The binder covers a patch of strands on a DUF5655 domain-containing protein from Oscillospiraceae, along with the neighboring loops and a short helical stretch. Aromatic and other uncharged side chains occupy the middle of this surface, and lysines and arginines line its rim.

Target sequence: MTAQVLEFLGGNPGRTALFEAMERVISELGDCELSVAKTQISWGNPFKFAFLSNPPRSLVRQGRAEDCLLLSFGLDHREEHPRIAAAANPYPDRWTHHVVLAEPGDIDETVKNWLECGYIFAKLKKRRR

Starting binder sequence: GIEKIKKILKEAAKEGDIEKADKLLKNESVKDIKKAGEELIKENPDDDELIFQINIILFEIAN

Co-folded model of the target and the binder:
């Protein structure tokens, strides 16, 4: 785990457990590259297909936002599921979905399947710039 | 410059208009767009809705 990832997690054990669970799932998808910024951690190959960030309070229904991570991923369709806290449609063929992760068990088969779909969709993506 | 990009990103974030930001920034480099977004986040650390929207814009147009 790099120093930049540790800085993003802020020494929070719950957020660290969430990141470690995500890394296990991501490692099963195939080759990809982790990128770290101050407020997000993203994965791509070469286009980013998913990222972790801090959830806005408006999306966190239980517990503290500071103990959660927000998973975001892009699909070519709108996924309808009670776990999706928000979705945006920036382009006709693209939907960005957001899921609040509060505990490692939230990274389950449903999330794994979404990440796999997002990984495949991102490989078909065309560079906009 | 970076300040022009920051203005566009901030307005797009407030409006939720990612496609408009993409068009207005089409000649800007990915590196500069990322830098501008990161600076906006650093300057507004308590504005969680802005940070949320900036992260989406960067994911969509500066990937």
């Amino acid at each position: 785990m790099t120093a930049q990832v540790l800085e993003f997690l802020g020494g929070n054990p719950g957020r660290t457990a969430l990141f470690e669970a995500m890394e296990r799932v991501i490692s099963e998808l195939g080759d990809c590259e982790l990128s770290v910024a101050k407020t997000q951690i993203s994965w791509g190959n070469p286009f980013k297909f998913a990222f972790l960030s801090n959830p806005p309070r408006s999306l966190v229904r239980q517990g503290r936002a500071e103990d959660c991570l927000l998973l975001s991923f892009g699909l070519d369709h709108r996924e309808e599921h009670p776990r999706i806290a928000a979705a945006a449609n920036p382009y006709p063929d693209r939907w960005t979905h957001h899921v609040v992760l509060a505990e490692p068990g939230d990274i389950d088969e449903t999330v794994k399947n979404w990440l796999e779909c997002g990984y495949i969709f991102a490989k078909l993506k065309k560079r906009r710039r | 410059g970076i300040e022009k990009i920051k203005k566009i990103l901030k307005e797009a974030a407030k409006e939720g208009d990612i496609e408009k930001a993409d068009k207005l920034l089409k000649n800007e480099s990915v590196k500069d767009i990322k830098k501008a977004g990161e600076e906006l986040i650093k300057e507004n650390p308590d504005d969680d809705e802005l940070i949320f929207q900036i992260n989406i814009i960067l994911f969509e147009i500066a990937n």

All structures here are computed, so every effect on binding is a prediction and none is a measurement. The binder lays its fourth helix across the patch, with its second and third helices reaching the edges. Each variant is compared with the template, meaning the best design up to that point.

Leu25→His changes a residue in the binder's second helix whose backbone hydrogen-bonds to the target's Arg129. The mutation is predicted to be harmful, and no reliable binding pose emerges. A backbone bond needs no particular side chain, so the cause may be that a polar ring disturbs the binder's own packing.

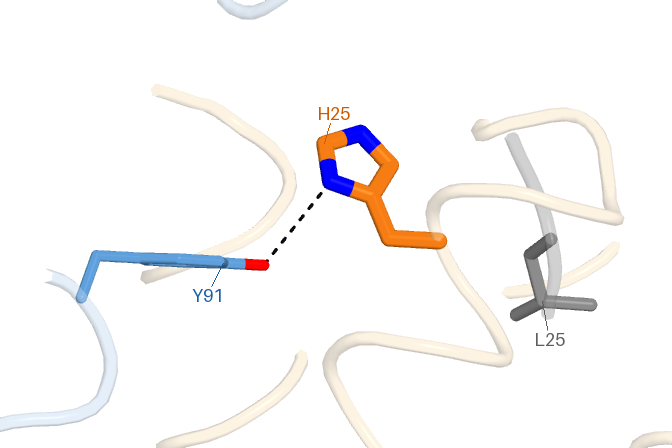
Leu25→His near the target's Tyr91, with the old side chain in gray, the new one in orange and target residues in blue. Dashes in these pictures mark polar contacts in a single prediction; the text goes by what most predictions agree on, which may be fewer bonds.

Glu19→Asp shortens an acidic side chain in the same helix that only grazes the target's Pro90. It is predicted to be harmless, leaving the design about level with the template. Aspartate grazes Pro90 too, and the binder's Asp48 gains a salt bridge to the target's Arg57. A residue this peripheral probably has little to lose from shortening. The template stays as it is.

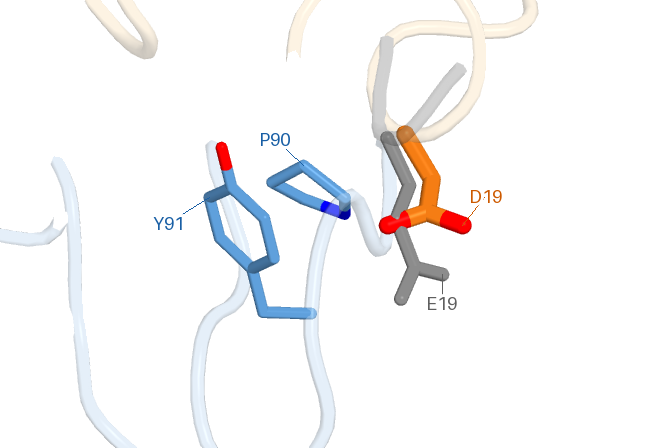
Glu19→Asp beside the target's Pro90 and Tyr91.

Asn27→Asp puts a negative charge in a binder loop, where asparagine has no lasting contact with the target. This is predicted to be helpful, and the variant becomes the template. Asp27 makes no steady contact either, but salt bridges appear from the binder's Asp22 to the target's Arg128 and from Asp48 to Arg57. The latter also forms with Glu19→Asp, without benefit, so a better overall charge match to the basic rim may be the explanation.

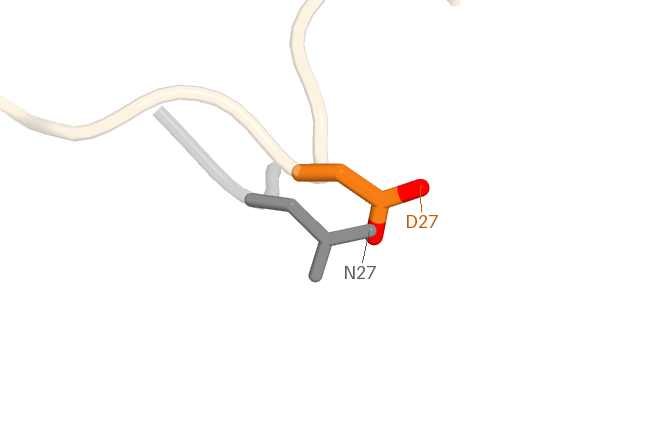
Asn27→Asp, with no target residue close enough to draw.

Phe59→Met replaces a ring in the fourth helix that rests against the target's Lys48, Phe49, Phe51, Gly74 and Thr96. The change is predicted to be very harmful, and the model cannot place the binder with confidence. Methionine is hydrophobic, but its flexible chain probably cannot cover this surface as a broad, rigid ring does.

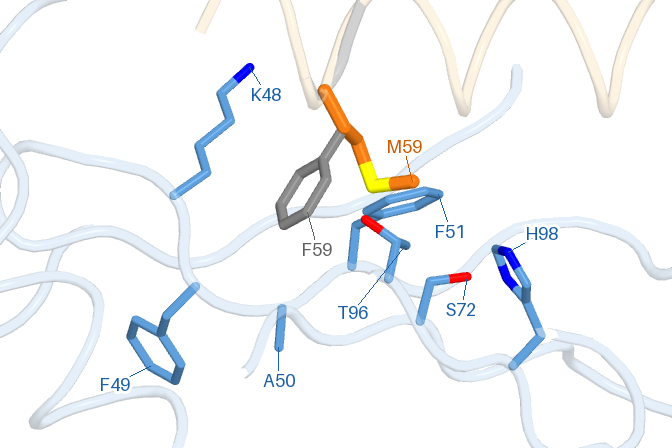
Phe59→Met laid onto the template's pose, among the target's Lys48, Phe49, Phe51 and Thr96.

Also in the fourth helix, Ile51→Ser trims a side chain that leans on the target's Thr39. The variant is predicted to be harmful. Serine has no steady target contact, and the binder's Asp22 loses its packing on Tyr91 and its bridge to Arg128, while Val30 leaves Arg129. New contacts, including the binder's Glu38 against the target's Lys38, do not compensate. These scattered changes suggest that a small polar residue here alters how the binder's helices sit.

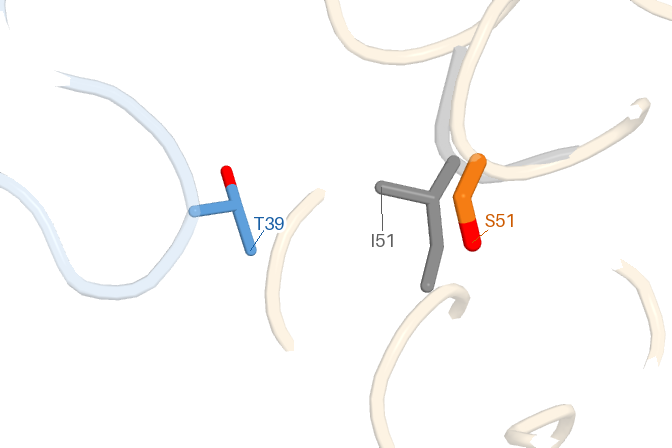
Ile51→Ser next to the target's Thr39.

One residue along, Phe52→Pro removes a ring nestled among the target's Pro56, Leu59, Leu70 and His98. It is predicted to be severely harmful and yields no trustworthy pose. Proline cannot fill that hydrophobic site and also tends to break helices, so either effect could be responsible.

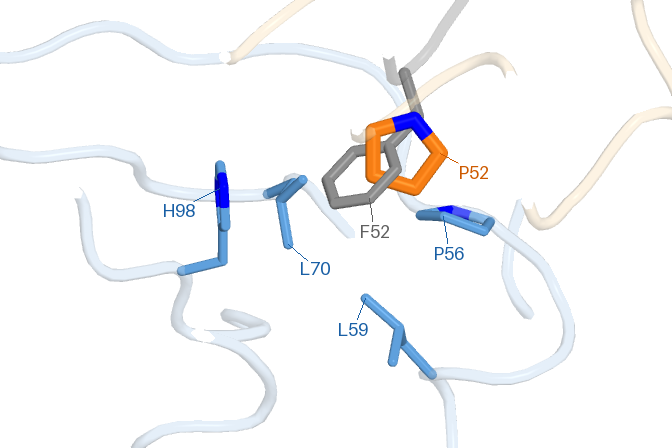
Phe52→Pro with the target's Pro56, Leu59, Leu70 and His98.

Pro45→Glu falls in the loop before the fourth helix, where proline makes no steady contact with the target. The mutation is predicted to be helpful and joins Asp27 in the template. Glutamate also lacks a steady partner in this variant, so direct contacts do not explain the gain. Long-range attraction to the basic rim or a more relaxed loop might.

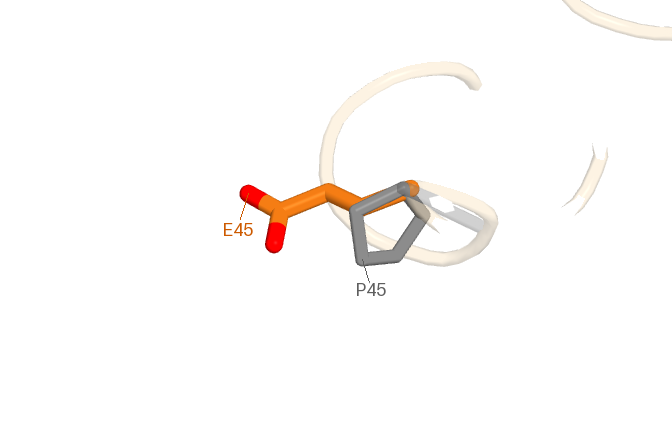
Pro45→Glu, with no target residue within drawing range.

Phe59→Met is now made on this updated template, where the ring still lies against the target's Lys48, Phe49, Phe51, Gly74 and Thr96. Here it is predicted to be harmful, though less so than before. Methionine keeps Phe51 and reaches Gln40 and Ser72, but gives up the ring's other partners. The binder's Asn55 also comes off Phe51, and new backbone bonds to the target's Arg127 and Arg129 do not make up the difference. Again, hydrophobicity seems insufficient without the ring's shape.

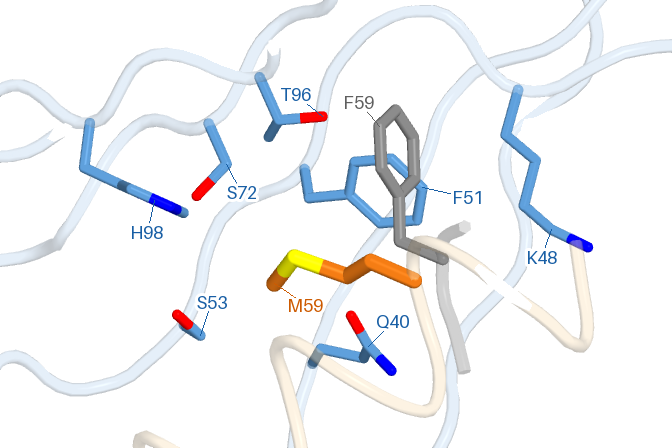
Phe59→Met with the target's Gln40, Lys48, Phe51, Ser72 and Thr96.

Asn63→Asp alters the binder's C-terminal residue, which packs against the target's Phe47 and Lys48 and hydrogen-bonds to the Lys48 backbone. The prediction is that it is very harmful. Yet aspartate keeps those contacts and adds a salt bridge to the target's Lys125, so the contacts do not account for the result. One possibility is the cost of stripping water from a charged group beside Phe47.

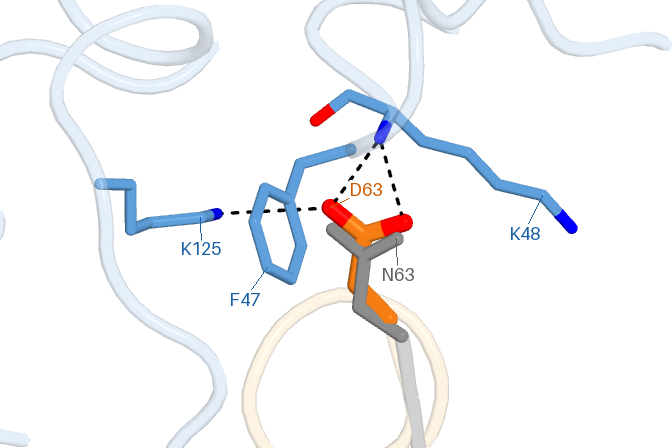
Asn63→Asp beside the target's Phe47, Lys48 and Lys125.

Lys42→Glu reverses a charge in the third helix, at a residue with no steady hold on the target. It is predicted to be helpful and is carried forward with Asp27 and Glu45. Glu42 packs against the target's Lys38 and forms a salt bridge with it. The gain likely comes from turning a possible repulsion into an attraction at an exposed edge, where both charges can stay hydrated.

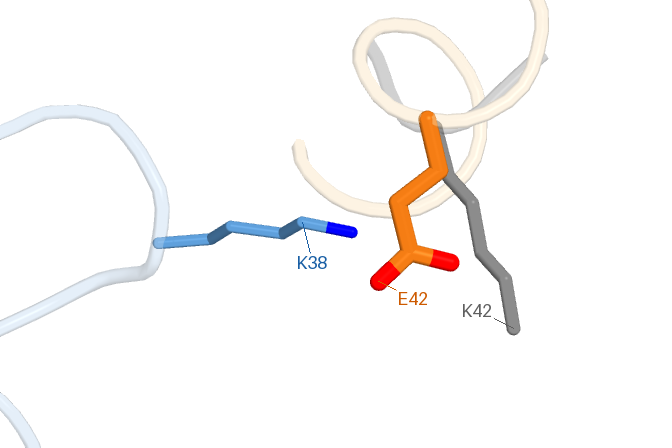
Lys42→Glu facing the target's Lys38.

Phe59→Glu puts an acid in place of the ring, which in this template touches the target's Lys48, Phe49, Phe51 and Thr96. It is predicted to be strongly harmful. Glutamate keeps only Phe51, and the binder's Asn55 loses both its hydrogen bond to Gln40 and its packing on Phe51. Despite the nearby lysine, the site appears to need nonpolar coverage that a carboxylate cannot give.

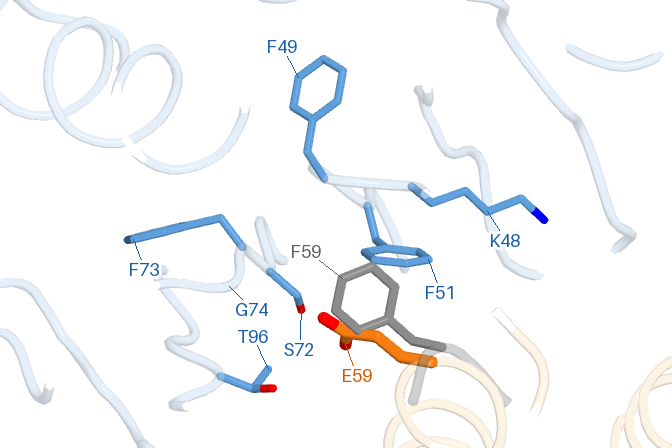
Phe59→Glu among the target's Lys48, Phe49, Phe51 and Thr96.

Glu60→Leu removes a fourth-helix acid that packs on the target's Pro90 and Arg94, forms a salt bridge with Arg94 and hydrogen-bonds to Thr96. This too is predicted to be very harmful. Leucine touches Pro90 and Thr96 but can make neither polar bond. The pose shifts, separating the binder's Ile41 from Thr39 and Asn63 from Phe47, which suggests that the glutamate helps hold the binder in register.

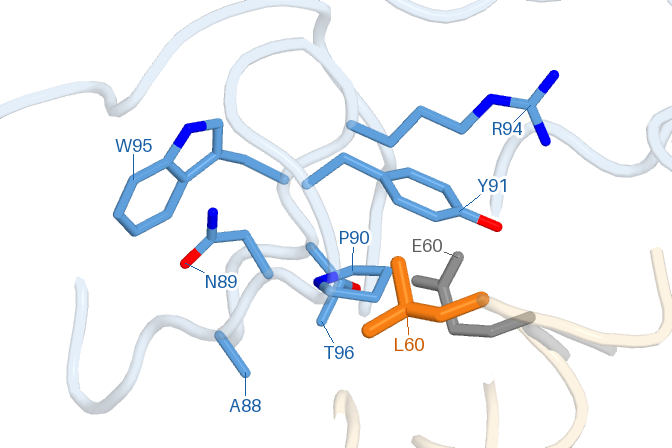
Glu60→Leu near the target's Pro90, Arg94 and Thr96.

Asn55→Leu swaps out a fourth-helix amide that hydrogen-bonds to the target's Thr39 and Gln40 while resting on Phe51. The swap is predicted to be highly harmful, leaving no dependable pose. Leucine is similar in size but cannot supply those bonds, and it would probably cover polar target groups without satisfying them.

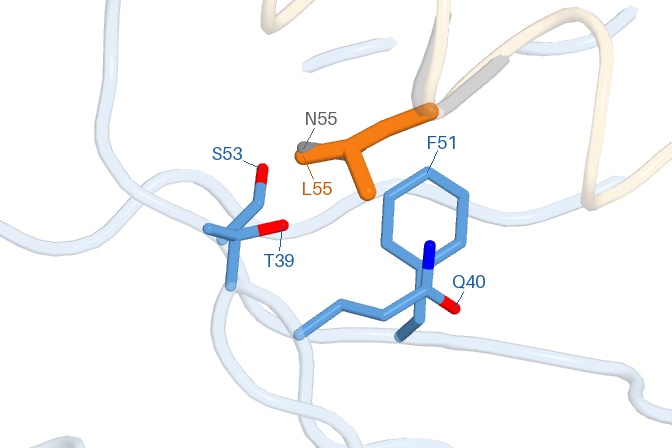
Asn55→Leu laid onto the template's pose, with the target's Thr39, Gln40, Phe51 and Ser53.

Glu60→Lys reverses the charge of the residue that pairs with the target's Arg94, bonds to Thr96 and lies against Pro90. It is predicted to be very harmful. The binder adopts a different pose, in which Lys60 hydrogen-bonds to the target's Ser53 and the backbone of Asn54. Repulsion from Arg94 may contribute, but since leucine also fares badly, losing the carboxylate is the likely common cause.

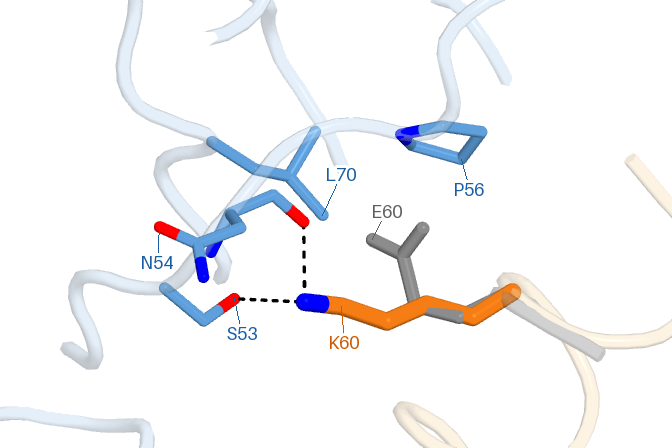
Glu60→Lys with the old binder laid onto the new pose, near the target's Ser53, Asn54, Pro56 and Leu70.

Asp22→Glu lengthens a second-helix side chain that packs on the target's Tyr91 and hydrogen-bonds to it. Conservative as it is, the mutation is predicted to be severely harmful. Glutamate makes both of the same contacts, so they leave the loss unexplained. The longer, more flexible chain may reach the tyrosine less comfortably.

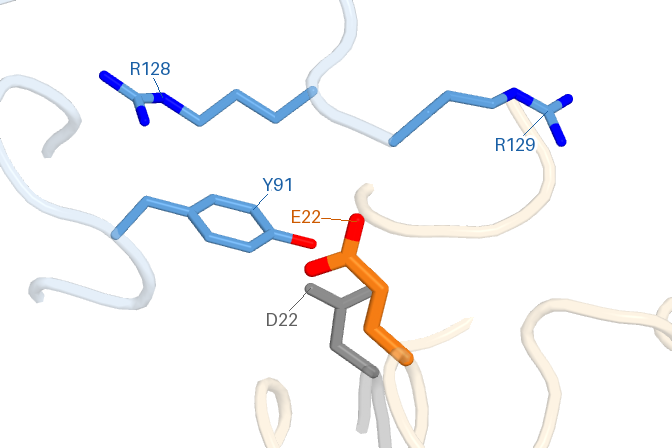
Asp22→Glu near the target's Tyr91, Arg128 and Arg129.

Phe59→Val puts a small, branched side chain where the ring meets the target's Lys48, Phe49, Phe51 and Thr96. It is predicted to be very harmful. Valine reaches only Phe51, and the binder's Asn55 slips off that residue, as it does with glutamate and in the docked methionine variant. The phenylalanine thus seems both to span the site and to help seat its neighbor.

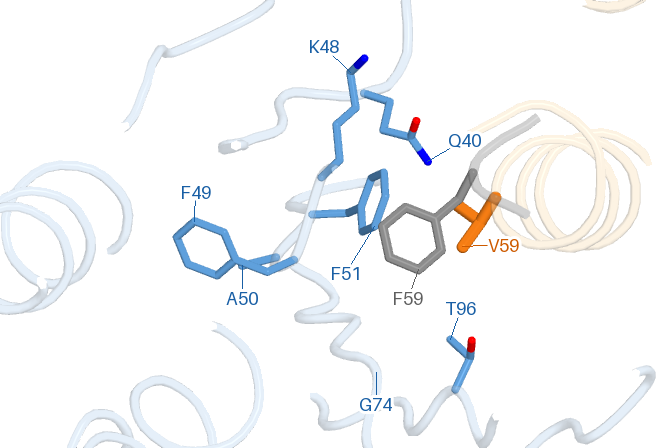
Phe59→Val among the target's Lys48, Phe49, Phe51 and Thr96.

Ile51→His changes a residue that, in this template, just brushes the target's Thr39. The mutation is predicted to be harmless, with no real gain, and is not kept. Histidine has no steady target contact. The binder's Glu38 gains packing on Lys38, while Asp22 loses its packing on Tyr91 and Asn63 leaves Phe47. Set beside serine, this hints that bulk matters more here than touching Thr39, although the two mutations are made on different templates.

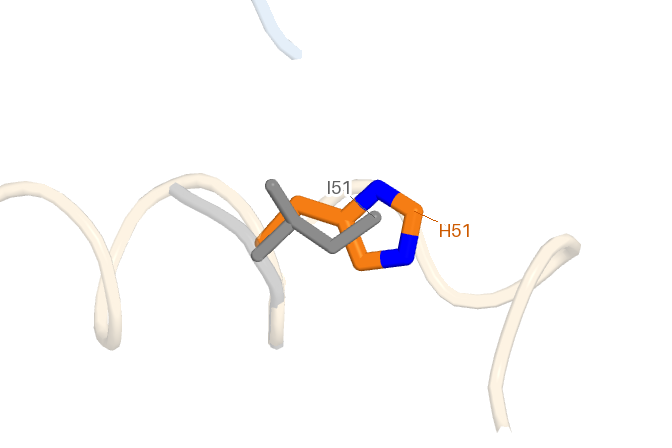
Ile51→His, with no target residue near enough to show.

Ile56→Pro replaces a residue in the middle of the fourth helix that packs on the target's His98. It is predicted to be strongly harmful. Proline keeps His98 and adds Ala88, Pro90 and Thr96, and the binder's Glu45 pairs with Arg57. However, the binder loses its hydrogen bonds from Asp22 to Tyr91 and from Asp48 to the Arg57 backbone, and Ile41 leaves Thr39. Proline probably distorts the helix, costing more than the extra packing returns.

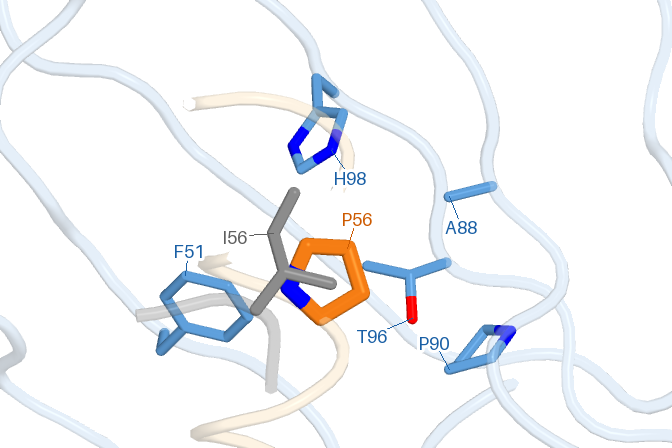
Ile56→Pro with the target's Phe51, Ala88, Pro90, Thr96 and His98.

The best design overall carries Asn27→Asp, Pro45→Glu and Lys42→Glu. It is predicted to be far better than the starting binder, with a confidently modeled interface in which both Glu42 and Glu45 form salt bridges to the target's Lys38.

Final binder sequence: GIEKIKKILKEAAKEGDIEKADKLLKDESVKDIKKAGEELIEENEDDDELIFQINIILFEIAN

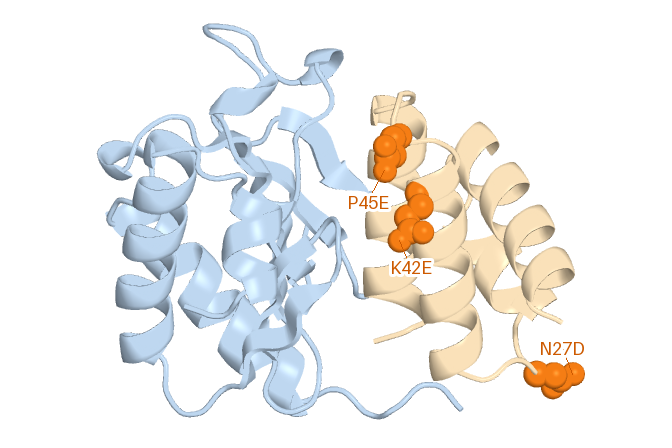
The final complex, with the target in pale blue, the binder in pale orange and side chains that differ from the start as orange spheres.

On this target, the predictions favor an unbroken helix presenting large aromatic side chains: the binder's Phe52 against the target's Pro56, Leu59, Leu70 and His98, and Phe59 against Lys48, Phe49, Phe51 and Thr96. Between them, the binder's Ile56 supplies nonpolar packing on His98. Specific polar partners complete the fit, namely an amide at Asn55 for the target's Thr39 and Gln40, a carboxylate at Glu60 for Arg94 and Thr96, a short acid at Asp22 for Tyr91, and a neutral amide at Asn63 beside Phe47.

The predicted gains come from acids at the binder's periphery, at positions 27, 42 and 45, most directly where they face the target's Lys38. The models disfavor proline within the fourth helix, smaller or charged replacements for Phe59, leucine in place of Asn55 or Glu60, lysine at 60, histidine at 25 and serine at 51. They also disfavor adding acid indiscriminately, since aspartate at 63 is predicted to be very harmful even with a new salt bridge.